# A minibinder for a Herbaspirillum helix-hairpin-helix protein

The binder covered two adjoining parts of the target, a helix-hairpin-helix domain-containing protein from Herbaspirillum: an arginine-rich helix with a glycine-containing turn at its start, and a loop bearing a tryptophan. Structures and outcomes alike were computed rather than measured, so every verdict on binding is a prediction.

Target: MQTTRFSPAEHAQLRMLPGVGEGLVRRLERCGIASLAELARLDTVALTARLALANCSHCWETSPKARRLAEAVIGLAQRHAAAI

Starting binder (94 residues): GARINISLILKNGGRARVVIEDVPYRLAIKILEEVLDYLGVRFDGLEELFEGKEEEEINRIIRRKLARELDADVDVDVFLDDDEADIYIKISKR

Predicted starting complex, target first:
Amino acid sequence: MQTTRFSPAEHAQLRMLPGVGEGLVRRLERCGIASLAELARLDTVALTARLALANCSHCWETSPKARRLAEAVIGLAQRHAAAI
Amino acid sequence: GARINISLILKNGGRARVVIEDVPYRLAIKILEEVLDYLGVRFDGLEELFEGKEEEEINRIIRRKLARELDADVDVDVFLDDDEADIYIKISKR
């Protein structure tokens, strides 16, 4: 079943990462990413491209912060998948 | 950590770039106001814009205003995350 929001548990895990607040979580959801399983299948380039396209901007894709955040959320998602 | 990088060259066909990261929300707005003032762009109600609208709408409004006033290609990406803001603006003269 496809959802539009991360589960409360997944949301809480994301929010524990430094630099990840409500704004980033909502941006992921607007890009159609609403589960850690989906995140775990992306690489950093694919994720930053989708985040940048949500705002019709190239600035995000080249930003060091966008790369750091993408690595962090993908890393969390992959660790979560491995623990199951 | 907070990061501010502002490069303003925008005379006849120049470029401008603004990077504001991990800056408290109200300080980020003040910095943006100063940048806009330098560029000669009057933007009334900037604080109200950030308080009352979603990121996508903020991006669109700022992008359109800057592109129009500066006759330039403009990319804007505003992240509002808890009580902090990131603002990325890239302006290239047509």
């Amino acid at each position: 079943m496809q959802t539009t929001r991360f589960s409360p548990a997944e949301h809480a895990q994301l929010r524990m990462l430094p630099g990840v607040g409500e704004g980033l979580v909502r941006r992921l959801e607007r890009c159609g990413i609403a589960s850690l399983a989906e995140l775990a299948r992306l690489d950093t380039v694919a994720l930053t491209a989708r985040l940048a396209l949500a705002n019709c901007s190239h600035c995000w894709e080249t930003s060091p912060k966008a790369r750091r955040l993408a690595e962090a959320v993908i890393g969390l998602a992959q660790r979560h998948a491995a623990a199951i | 950590g907070a990061r501010i990088n502002i490069s303003l060259i925008l005379k006849n066909g120049g470029r401008a770039r603004v990077v504001i990261e991990d800056v408290p929300y109200r300080l980020a707005i003040k910095i943006l106001e100063e940048v806009l003032d330098y560029l000669g762009v009057r933007f009334d109600g900037l604080e109200e814009l950030f308080e009352g609208k979603e990121e996508e709408e903020i991006n669109r409004i700022i992008r359109r205003k800057l592109a129009r006033e500066l006759d330039a290609d403009v990319d804007v990406d505003v992240f509002l995350d808890d009580d902090e803001a990131d603002i990325y603006i890239k302006i290239s003269k047509r």

The binder met this surface mainly through helix 3 and strands 3 and 4. All mutations were in the binder, and each variant was built on and compared with the template, the best design so far.

## Glutamate 56 to aspartate

This variant was predicted to leave the binder about as able to bind. In helix 3, Glu56 had packed against the target's Arg30 and formed a salt bridge with it. The shorter aspartate kept only the bridge.

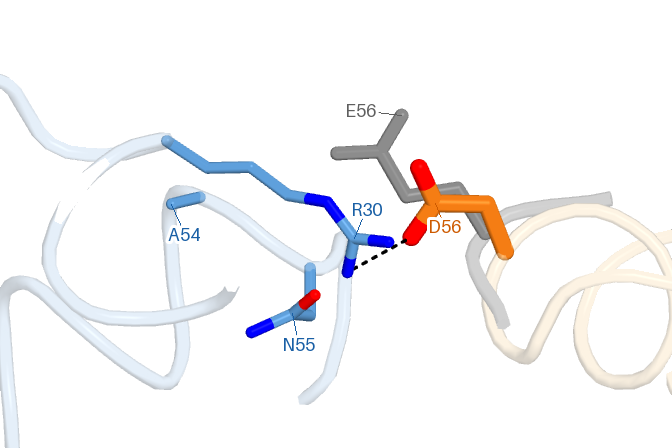
Glutamate 56 to aspartate near target Arg30, Ala54 and Asn55, with the old side chain gray, the new one orange and target residues blue. Throughout, dashed lines are the polar contacts of just the one model drawn; some don't hold up in repeat predictions, and the text doesn't count them.

## Glutamate 56 to isoleucine, isoleucine 89 to alanine

The computed call was far better, and the pair entered the template. Ile56 gave up the salt bridge and only grazed target Arg30 and Ala54, while Ala89 in strand 4 brushed target Cys59. Elsewhere, binder Asp81 gained a hydrogen bond to the target's Leu24 backbone, and Asp86 one to its Trp60. The binder may have settled better, though neither mutation could be credited alone.

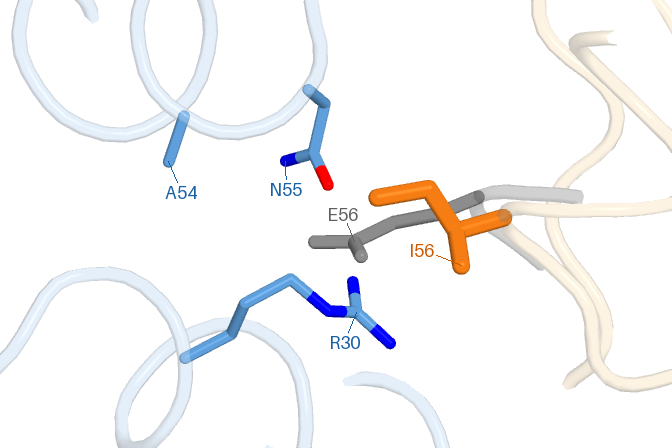
Glutamate 56 to isoleucine near target Arg30, Ala54 and Asn55.

## Aspartate 75 to tyrosine, valine 76 to isoleucine

With these strand 3 mutations, the modelled binder fell far short of the template. Asp75 had hydrogen-bonded to target Ser57 and the His58 backbone and packed against Cys59. Tyrosine merely leaned on His58, and Ile76 lost valine's faint contacts. Binder Asp81 and Asp82 also lost hydrogen bonds, suggesting a disturbance along the strand.

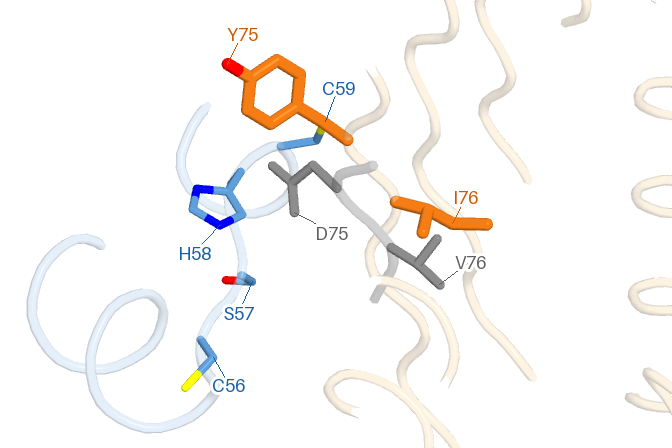
Aspartate 75 to tyrosine and valine 76 to isoleucine beside target Cys56 through Cys59.

## Arginine 63 to phenylalanine

This variant was expected to bind far less well and could not be placed reliably. From helix 3, Arg63 had donated a hydrogen bond to the target's Asn55 backbone, which a phenyl ring cannot do.

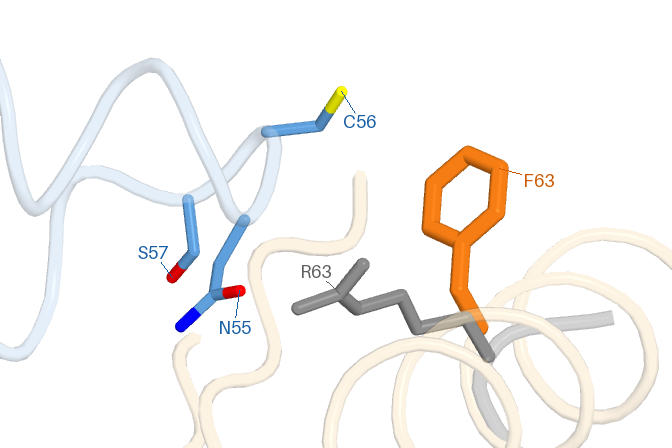
Arginine 63 to phenylalanine near target Asn55, Cys56 and Ser57.

## Asparagine 59 to glutamate, leucine 80 to tyrosine

The prediction was far worse, with no dependable binding arrangement. Asn59 in helix 3 had only skimmed target Arg27, and Leu80 in strand 3 target Gly23. Such light contacts did not explain the loss.

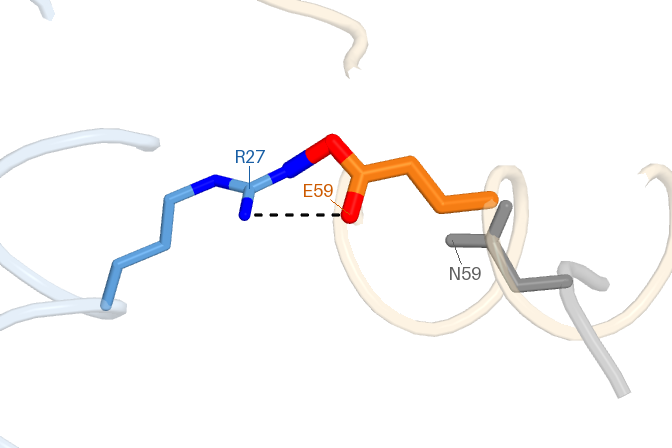
Asparagine 59 to glutamate near target Arg27.

## Aspartate 77 to glutamate, valine 78 to serine

Carrying this pair, the binder was predicted to trail the template badly, and its position became uncertain. Asp77 had bridged to target Arg27 and packed against Ser57 and Trp60, while the Val78 backbone hydrogen-bonded to Arg27. Glutamate may have overreached, or serine, which favors strands less than valine, may have loosened strand 3.

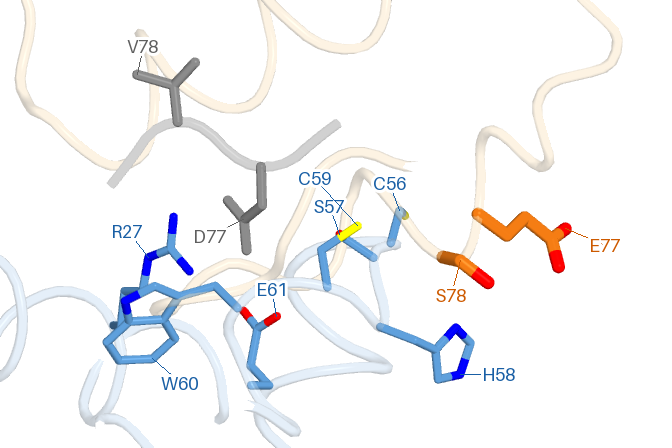
Aspartate 77 to glutamate and valine 78 to serine, laid onto the earlier pose near target Arg27, Ser57 and Trp60.

## Aspartate 77 to tryptophan, aspartate 81 to serine

This variant was computed to be far less able to bind and found no convincing placement. Tryptophan removed the charge facing target Arg27. Asp81 had hydrogen-bonded to the target backbone from Gly21 through Leu24. A carboxylate suits the exposed amides at a helix start, and serine probably could not replace it.

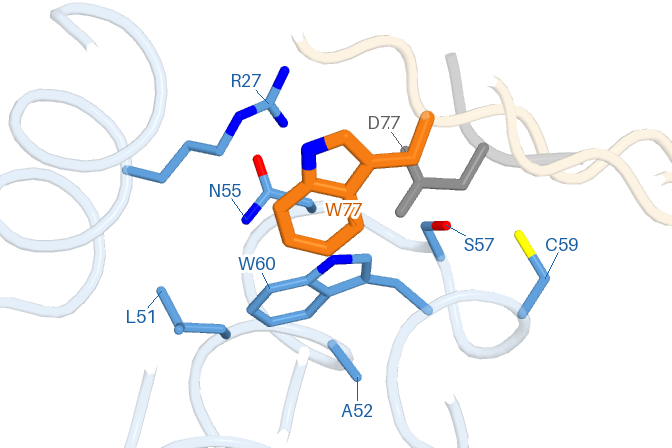
Aspartate 77 to tryptophan near target Arg27, Ser57 and Trp60.

## Asparagine 59 to tyrosine, alanine 89 to glycine

The modelled call was far worse, without a trustworthy complex. The original residues had barely reached target Arg27 and Cys59, respectively. Crowding by tyrosine or a more flexible strand 4 were possible causes.

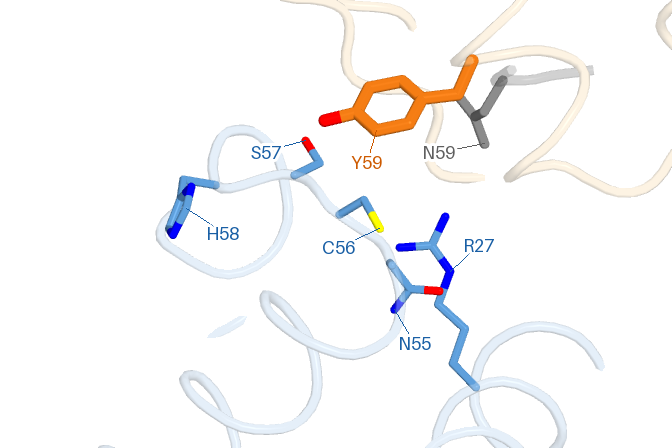
Asparagine 59 to tyrosine, laid onto the earlier pose near target Arg27 and Asn55.

## Phenylalanine 79 to glycine, aspartate 82 to proline

With both in place, the binder was expected to underperform the template greatly, and its docking was unresolved. Glycine removed a strand 3 ring that had packed against target Gly23, Leu24, Arg27 and Trp60. Proline removed a loop carboxylate that had engaged the target's Arg15 and Glu22 backbone.

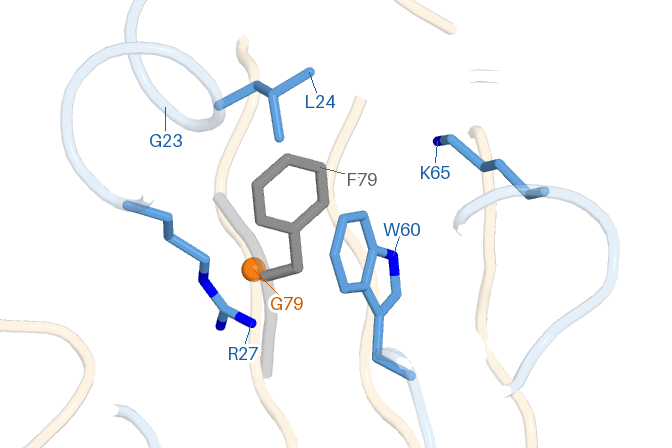
Phenylalanine 79 to glycine, laid onto the earlier pose near target Gly23, Leu24, Arg27 and Trp60.

## Glutamate 34 to leucine, arginine 63 to lysine

This variant was predicted to bind less well. Position 34, in helix 1, made no lasting target contact either way. Lys63 lost the hydrogen bond to the target's Asn55 backbone and only brushed Cys56. Binder Asp77 gained a bond to Asn55, apparently without compensating.

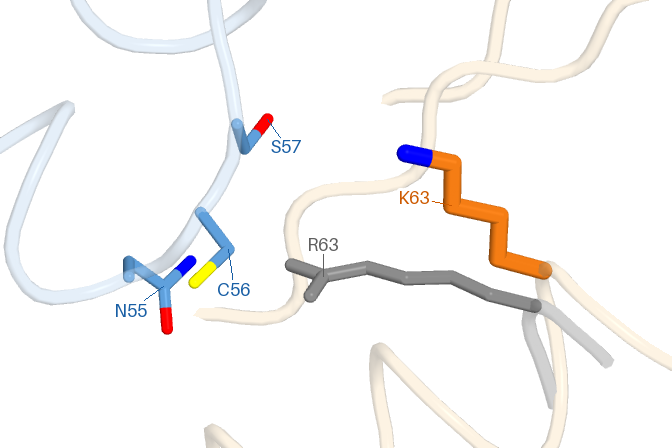
Arginine 63 to lysine near target Asn55, Cys56 and Ser57.

## Lysine 90 to asparagine

The computed call was better, and Asn90 joined the template. In strand 4, lysine had packed against target Cys59, which asparagine hardly touched. However, the binder's Val76 backbone gained a hydrogen bond to target Ser57, and Asp82 now packed against target Gly21. The shorter, neutral side chain may have let the sheet sit closer.

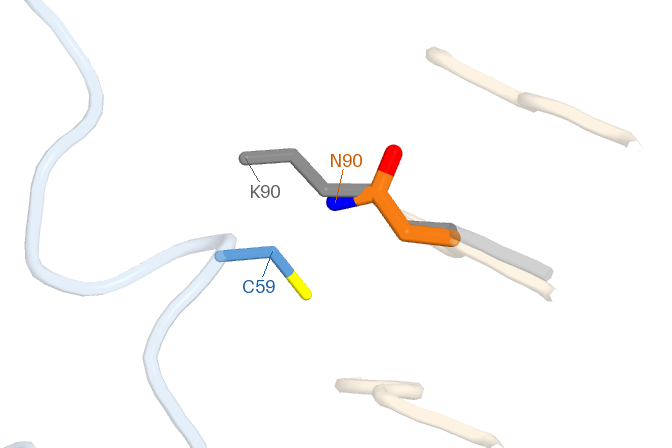
Lysine 90 to asparagine near target Cys59.

## Glutamate 55 to alanine, valine 78 to tyrosine

With this pair, the modelled binder ranked far below the template and had no reliable position. Glu55 in helix 3 had formed salt bridges with target Arg27 and Arg30, which alanine could not supply. Tyrosine added bulk where the contact with Arg27 ran through the binder's backbone.

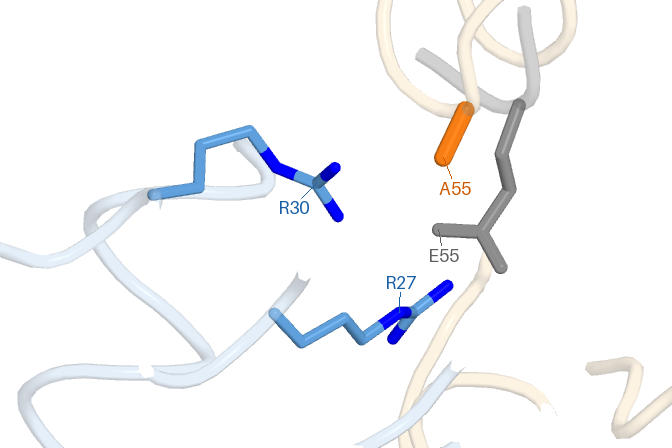
Glutamate 55 to alanine, laid onto the earlier pose near target Arg27 and Arg30.

## Arginine 63 to lysine, phenylalanine 79 to glutamine

This variant was expected to be far less able to bind. Lys63 this time hydrogen-bonded to the target backbone at Asn55 and Cys56. Gln79 hydrogen-bonded to target Arg27 and still packed there and on Trp60, but lost Gly23 and Leu24. Binder Asp77 lost its Arg27 salt bridge. New polar contacts seemingly could not offset these losses.

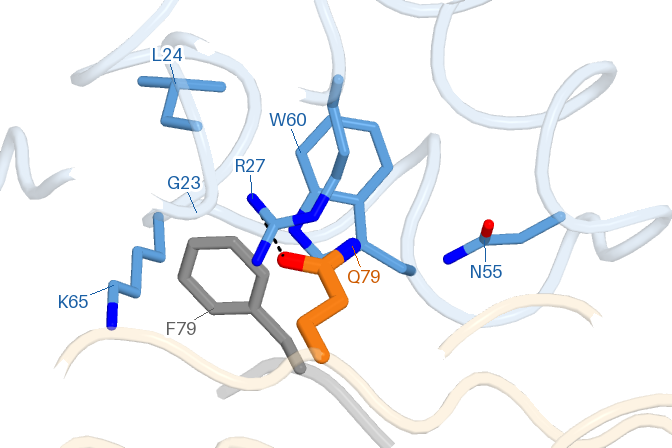
Phenylalanine 79 to glutamine among target Gly23, Leu24, Arg27 and Trp60.

## Glutamate 55 to arginine

The prediction was far worse, with no credible placement. The mutation put a positive charge where glutamate had paired with target Arg27 and Arg30, probably turning attraction into repulsion.

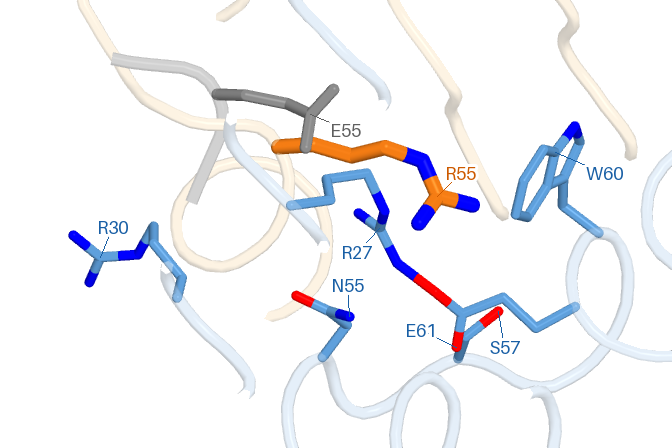
Glutamate 55 to arginine near target Arg27 and Arg30.

## Phenylalanine 79 to tryptophan

With tryptophan in place, the binder was computed to lag far behind the template. The larger ring still packed against target Leu24, Arg27 and Trp60, but it and binder Asp81 both stopped packing on Gly23. Binder Glu55 lost its bridge to target Arg30. The site appeared to fit phenylalanine closely.

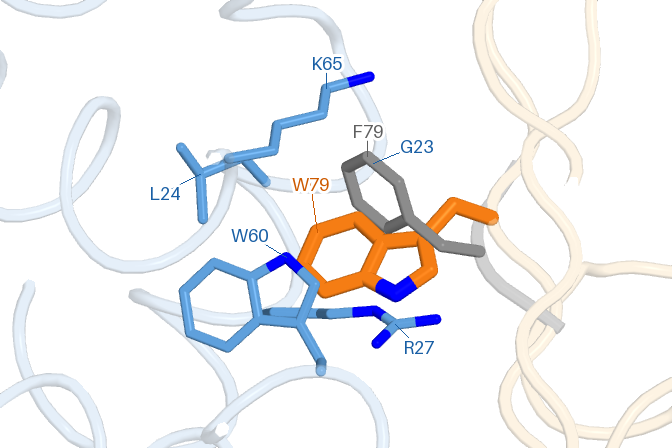
Phenylalanine 79 to tryptophan among target Gly23, Leu24, Arg27 and Trp60.

## Glutamate 55 to methionine, phenylalanine 79 to glutamine

This variant was predicted to bind far less well, and its placement was doubtful. Methionine lacked the charge for target Arg27 and Arg30, and glutamine lacked the ring that had rested on target Gly23 and Leu24. Either loss could have contributed.

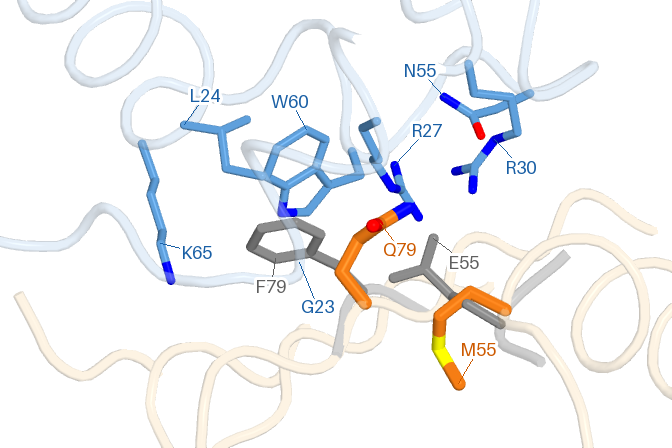
Glutamate 55 to methionine and phenylalanine 79 to glutamine, laid onto the earlier pose near target Leu24, Arg27, Arg30 and Trp60.

## Aspartate 71 to asparagine, valine 78 to isoleucine

The modelled call was better, and both were carried forward. Loop position 71 stayed clear of the target, and Ile78 kept the backbone hydrogen bond to target Arg27. The contacts did not explain the gain, though isoleucine, branched like valine, may have supported the strand.

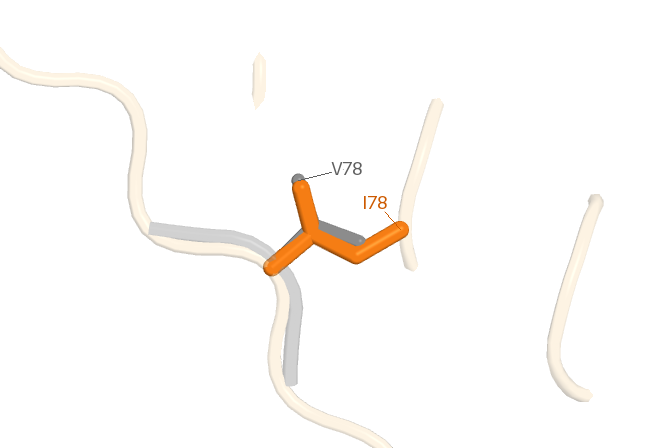
Valine 78 to isoleucine, with no target residue close enough to draw.

## Glutamate 33 to lysine, lysine 65 to arginine

With these mutations, the binder was expected to roughly match the template, which stayed unchanged. Neither position, in helices 1 and 3 respectively, contacted the target steadily before or after.

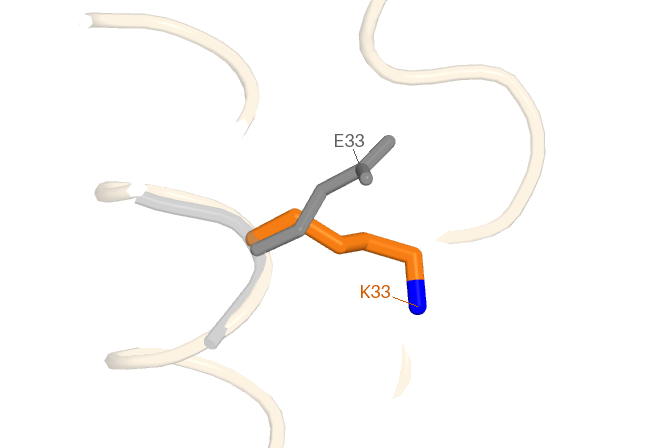
Glutamate 33 to lysine, with no target residue close enough to draw.

## The resulting design

The best design carried Ile56, Asn71, Ile78, Ala89 and Asn90. It was predicted to bind far better than the start, with a confidently modelled interface.

Final binder: GARINISLILKNGGRARVVIEDVPYRLAIKILEEVLDYLGVRFDGLEELFEGKEEIEINRIIRRKLARELNADVDVDIFLDDDEADIYANISKR

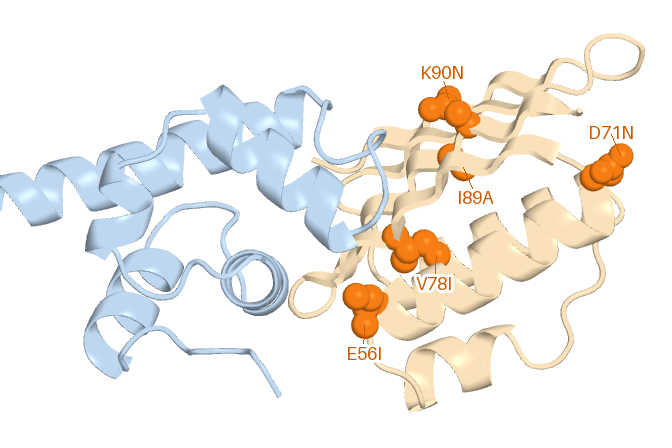
The whole final complex, with the target pale blue, the binder pale orange and side chains differing from the start as orange spheres.

## What the predictions favored

The predictions favored binder carboxylates facing the target's positive charges: Glu55 at Arg27 and Arg30, Asp77 at Arg27, and Asp82 at Arg15. Against the target backbone they favored hydrogen bonds from Asp81 at the helix start and from Asp75 and Arg63 along the loop. Phe79 supplied a ring of suitable size between target Gly23, Leu24, Arg27 and Trp60. Several of these residues were changed only in pairs, leaving their individual weight uncertain.

Binder Asp22, Asp86 and Tyr88 were never varied, but the aspartates paired with target Lys65, and Tyr88 packed against target Cys59, Trp60 and Ser63.

Predicted gains came around this core, with isoleucine at binder positions 56 and 78, alanine at 89 and asparagine at 71 and 90, though only Asn90 was tested alone. The predictions argued against removing or reversing the charge at 55, replacing Arg63, resizing Phe79, and introducing bulky aromatics elsewhere along strand 3.